A nanobody against a VRR-NUC domain-containing protein

The target is a VRR-NUC domain-containing protein, and the sequence used here may represent just one of its domains.

Target sequence: MRESDIQKKAMVALTKAGCKVFRANAGKFLSLDGQHVIQGLPNGFFDLFGFRVSDHQMFFIEMKTKKGRPRESQKRFHEMLTSCGVIHGIARSPEDAVKIVREELIGYGF

The binder is a nanobody of 114 residues with three binding loops, CDR1 to CDR3. Numbering runs sequentially along each chain and follows no antibody scheme.

Starting design: QVQLVESGGGLVQVGGSLRLSCVVSGSIKDLPKIGWYRQAPGKRREMVADINGLGVTNYAGSVKGRFTISRDNAKKTSYLQMNNVKPEDTGVYYCRLRGYANYWGQGTQVTVSS

The site on the target includes a helical stretch with H78, T82, S83 and C84, followed by G85 and I87. Nearby, E103 closes another helix and leads into a loop running from E104 to F110. All structures and effects on binding described here are predicted by computation, and none has been measured.

At the start, the binder's P32 and K33 in CDR1 rest against target I106, with P32 also reaching T82. In CDR2, N52, G53 and L54 hydrogen-bond to the backbone of target S83 and C84. In CDR3, R96 forms a salt bridge with target E104, while R98, G99, Y100 and N102 bond to the target backbone at E103, E104 and I106. Each variant is built on and compared with the reference, meaning the best design so far.

The first replacement, R to N at position 96, is predicted to be deleterious. The short, neutral asparagine gives up the salt bridge to target E104 and finds no stable partner. The binder's R98 takes over that bridge, but loses its bond to the E104 backbone and its packing against I106. This suggests that one arginine cannot readily do the work of both.

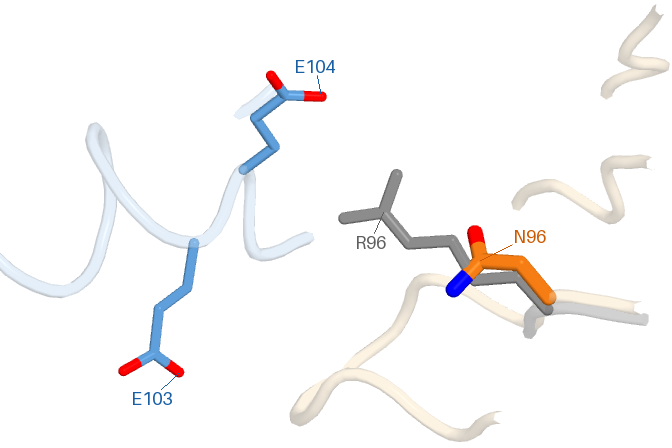
R to N at position 96 beside target E103 and E104, with the old side chain in gray, the new one in orange and target residues in blue. Only one of the repeated predictions is pictured each time, with dashes for its possible hydrogen bonds; a bond that most other predictions lack is treated as absent in the text.

N to S at position 102 is predicted to be neutral. Asparagine hydrogen-bonds to the backbone of target E103, whereas the shorter serine only grazes E103 and L105. Meanwhile the binder's K33 gains a bond to the backbone of target G85, which may offset the loss. The reference keeps N102.

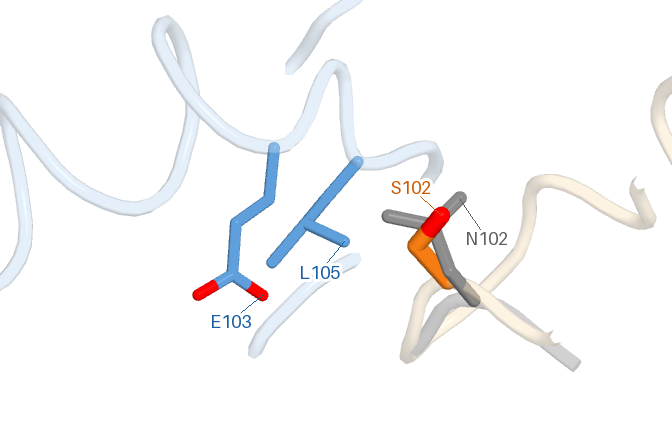
N to S at position 102, with target E103 and L105.

With G to L at position 55, predicted binding hardly changes. Neither residue at this CDR2 position makes lasting contact with the target, so the added hydrophobic bulk apparently has nothing to bury itself against. The glycine stays.

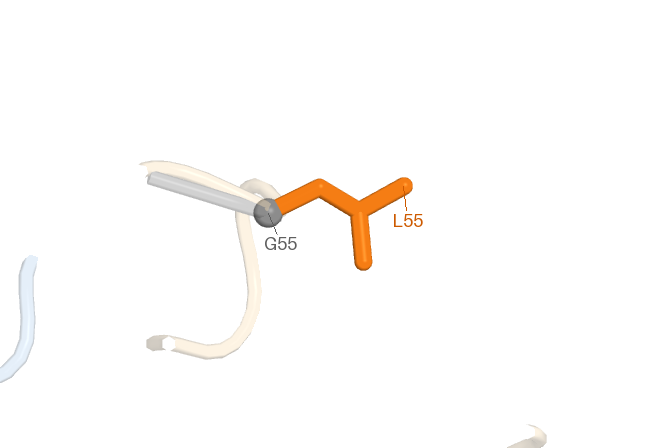
G to L at position 55, with no target residue near enough to draw.

Pairing P to A at position 32 with Y to E at position 100 also has a neutral predicted effect. Alanine still lies against target I106 but lacks the proline's contact with T82. Glutamate keeps the tyrosine's hydrogen bond to I106, which joins backbone to backbone and so needs no particular side chain. Neither replacement is adopted here.

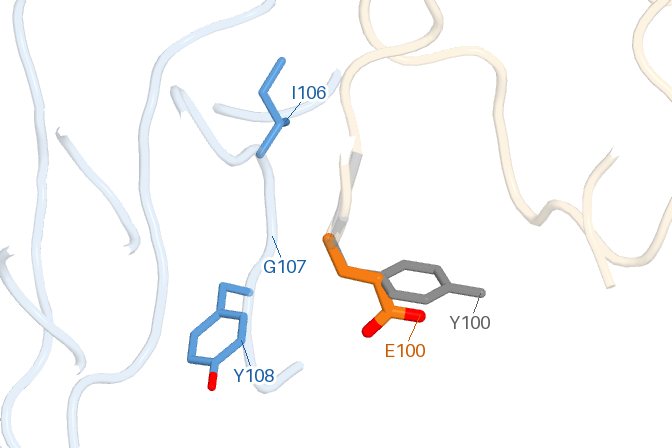
Y to E at position 100, with target I106, G107 and Y108.

D to P at position 30 brings a large predicted loss. The aspartate only brushes target T82, yet the variant cannot be placed reliably on the target, so direct contacts do not explain the result. Proline restricts the backbone and has no amide hydrogen to donate, and it may therefore distort CDR1.

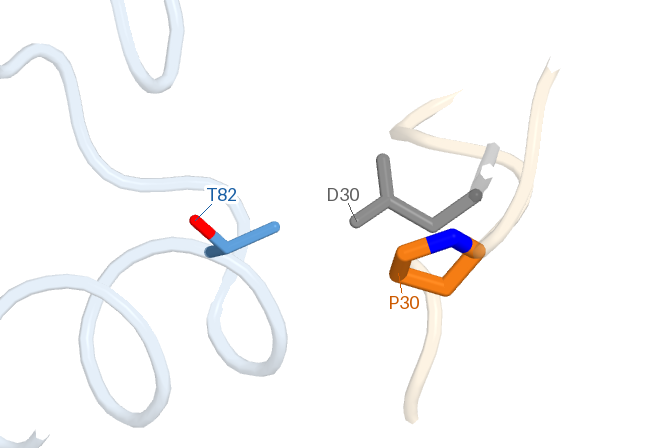
D to P at position 30 near target T82, with the variant laid onto the earlier design's pose.

G to L at position 53 is predicted to be beneficial. Glycine offers a backbone hydrogen bond to target S83, and leucine instead settles against T82 and S83. Both are polar residues, but their carbon atoms provide a surface that a hydrophobic side chain can cover. Unlike position 55, this position has the target within reach, which probably explains the difference. This variant becomes the reference.

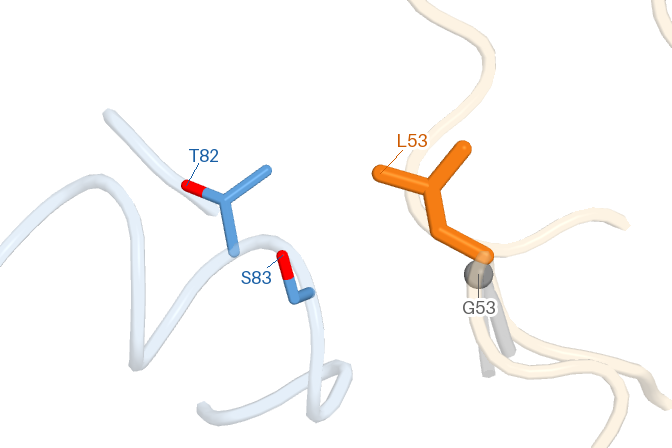
G to L at position 53, with target T82 and S83.

For G to D at position 99, the prediction is strongly deleterious. The glycine pairs its backbone with that of target I106, and with aspartate no dependable binding arrangement emerges. One possible reason is the cost of holding a negative charge close to a hydrophobic residue, on a stretch of target that already carries acidic groups.

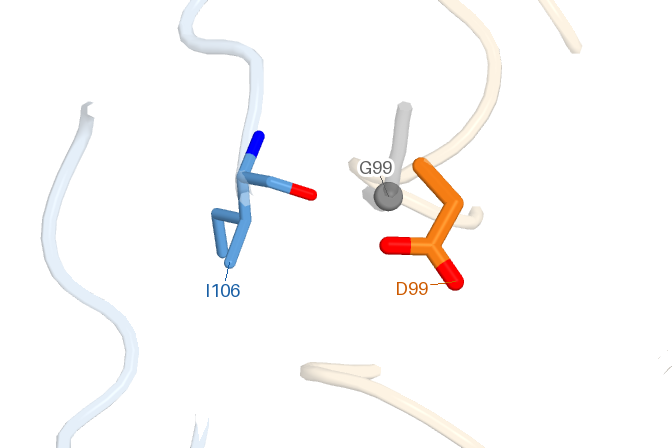
G to D at position 99 near target I106, with the variant laid onto the earlier design's pose.

The next variant combines P to M at position 32, K to T at position 33 and R to I at position 98, and its predicted loss is large. In the reference, all three original residues lean on target I106, and R98 also holds E104 through a backbone hydrogen bond and a salt bridge. Isoleucine's side chain can supply neither polar interaction. The variant has no trustworthy placement, however, and the loss cannot be assigned to any one replacement.

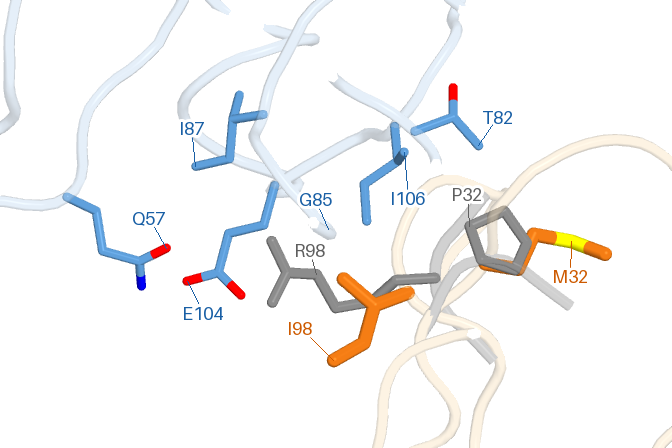
R to I at position 98 and P to M at position 32, laid onto the earlier design's pose, with target residues including T82, E104 and I106.

Together, L to H at position 53, L to I at position 54 and Y to W at position 100 are predicted to be highly deleterious. The original leucines cover target T82, S83 and C84, and Y100 bonds to the I106 backbone. How the variant would sit is uncertain. A polar ring and a differently branched neighbor might fit the helix poorly, or tryptophan might crowd the target loop, but these possibilities are not separated.

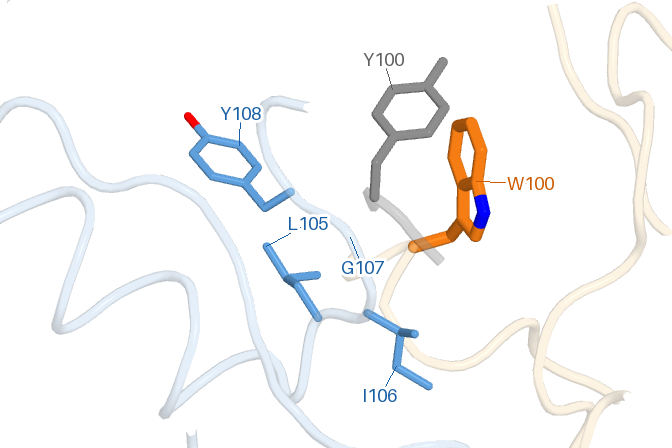
Y to W at position 100, laid onto the earlier design's pose, with target L105 through Y108.

L to Q at position 53 with R to Y at position 98 gives another large predicted loss, again without a convincing placement. Glutamine puts a polar amide where leucine covered target T82 and S83. Tyrosine puts a rigid, uncharged ring where arginine engaged both E104 and I106. Either could be responsible.

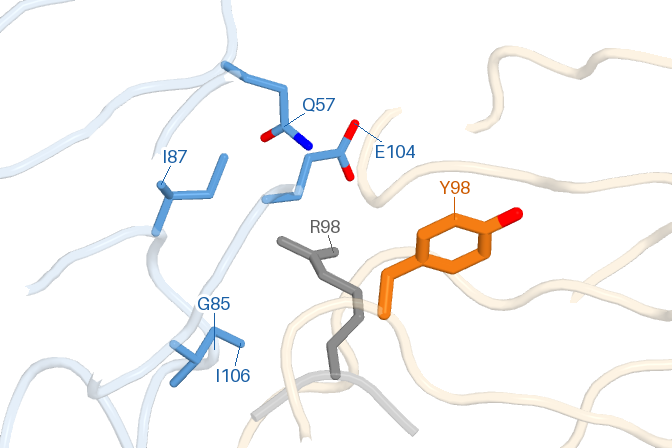
R to Y at position 98, with target Q57, G85, I87, E104 and I106.

A variant carrying L to I at position 53, R to Q at position 98 and N to Y at position 102 is predicted to be strongly deleterious. Isoleucine makes only glancing contact with target T82 and S83. Glutamine preserves the bond to the E104 backbone and the packing on I106, but cannot form the salt bridge. Tyrosine rests on E103 in place of asparagine's hydrogen bond. Every variant that removes R98 has fared badly, which suggests its charge matters, although it is never replaced alone.

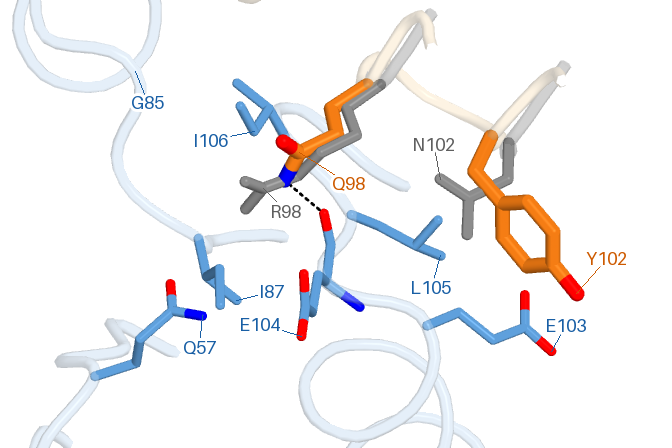
R to Q at position 98 and N to Y at position 102, with target residues including E103, E104 and I106.

T to A at position 57 together with Y to E at position 100 yields a predicted gain. The binder's position 57 has no persistent target contact with either residue, and position 100 keeps its backbone bond to I106. The binder's K33 newly packs against target G85, but the contacts otherwise say little about the improvement. Since E100 was earlier part of a neutral pair, the gain is best credited to this combination. Both replacements enter the reference.

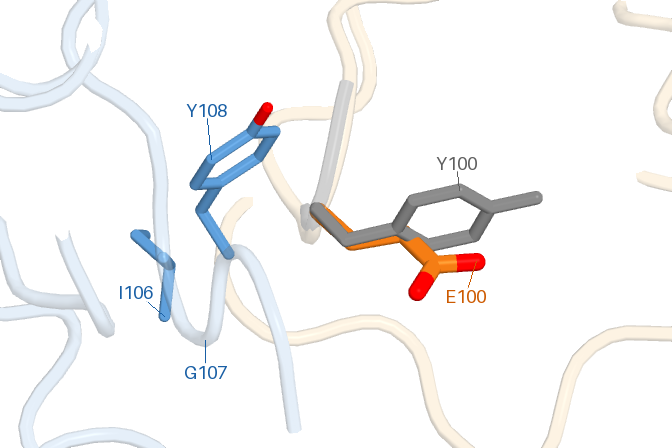
Y to E at position 100, with target I106, G107 and Y108.

The combination of L to I at position 53, L to D at position 54 and G to S at position 99 is predicted to be neutral. This time isoleucine sits well against target T82 and S83, so it is not inherently unsuitable there. Aspartate gives up the leucine's packing on S83 and C84 and just skims S83. Serine retains the backbone bond to I106, showing that position 99 can take a small, uncharged side chain. The reference is unchanged.

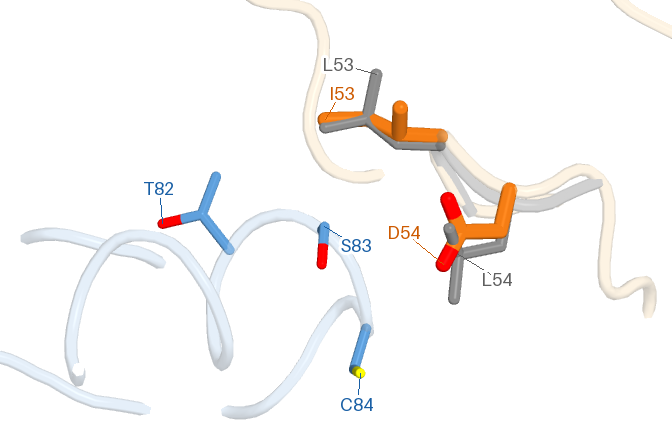
L to I at position 53 and L to D at position 54, with target T82, S83 and C84.

N to S at position 102, now on the updated reference, again makes little predicted difference. The bond to the target E103 backbone disappears as before, but the binder's R96 picks up a bond to that same backbone, while K33 gains packing on I106 and R98 on E104. Neighbors seem able to compensate for the asparagine. The replacement is not kept here.

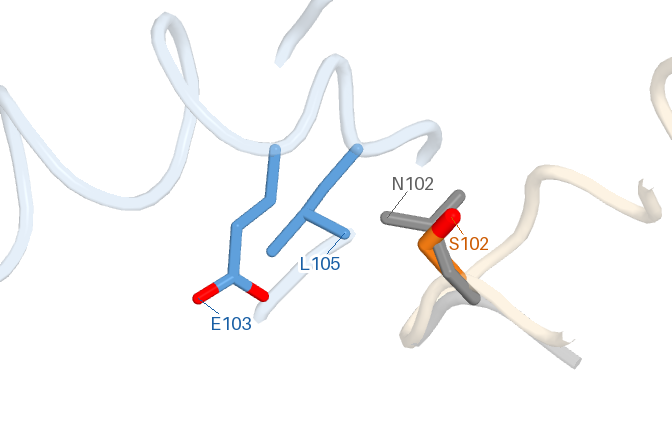
N to S at position 102, with target E103 and L105.

P to A at position 32, G to T at position 99 and N to S at position 102 are jointly predicted to be beneficial. Alanine keeps the contact with target I106 while releasing T82, threonine maintains the backbone bond to I106, and serine only lightly meets E103 and L105. Elsewhere, the binder's K29 gains a hydrogen bond to target H78, R96 bonds to the E103 backbone and R98 packs against E104. Threonine is the only replacement not seen before, but it is not tested alone, and the three may work together by letting the loops settle differently. All are carried into the reference.

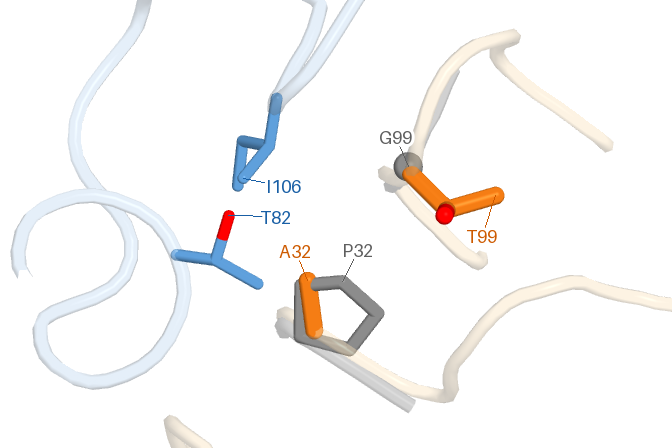
P to A at position 32 and G to T at position 99, with target T82 and I106.

N to E at position 52 causes a large predicted loss. Glutamate still lies against target C84 but loses the hydrogen bond to its backbone. Asparagine's amide can donate to a backbone carbonyl, which a charged carboxylate cannot do. Although the binder's R98 gains a salt bridge to E104, K29 loses its bond to H78 and L53 its packing on T82, suggesting that N52 helps position the binder along the whole helix.

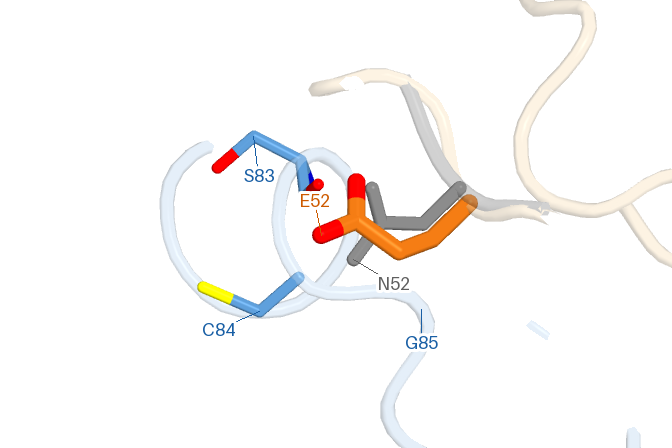
N to E at position 52, with target S83, C84 and G85.

The best design overall is therefore the reference that retains N52 and carries A32, L53, A57, T99, E100 and S102. It is predicted to bind far better than the starting design, and its interface is modelled with confidence.

Final design: QVQLVESGGGLVQVGGSLRLSCVVSGSIKDLAKIGWYRQAPGKRREMVADINLLGVANYAGSVKGRFTISRDNAKKTSYLQMNNVKPEDTGVYYCRLRTEASYWGQGTQVTVSS

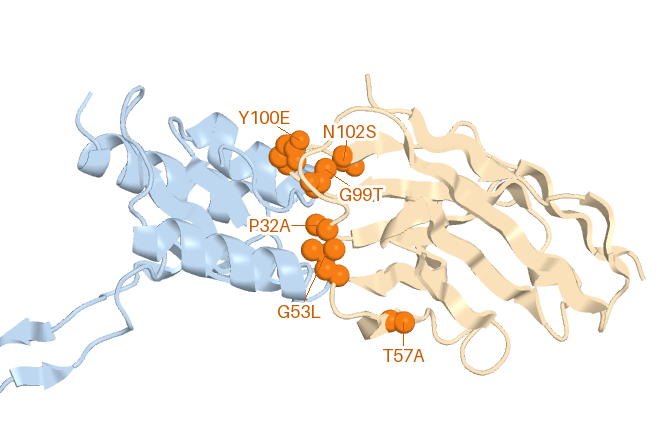
The whole final complex, with the target in pale blue, the binder in pale orange and side chains that differ from the start as orange spheres.

Against this target, the predictions favor a binder that grips both the helix around T82 and the loop around I106. On the helix side, they favor asparagine at binder position 52 to bond with the target C84 backbone, and an aliphatic side chain such as leucine at 53 to cover T82 and S83. The binder's L54 adds packing but appears more replaceable. Its K29 reaches target H78 and the F110 backbone, and K33 reaches G85, though neither lysine is tested alone.

On the loop side, the predictions favor arginine at binder position 96 facing target E104 and, with less direct evidence, arginine at 98. Positions 99 and 100 hold I106 through their backbones, with a small, uncharged residue suiting 99 and either tyrosine or glutamate accepted at 100. Small residues serve at 32 and 102, and bulk at 55 offers no predicted benefit. The changes to avoid are proline at 30, glutamate at 52, aspartate at 99 and removal of either arginine.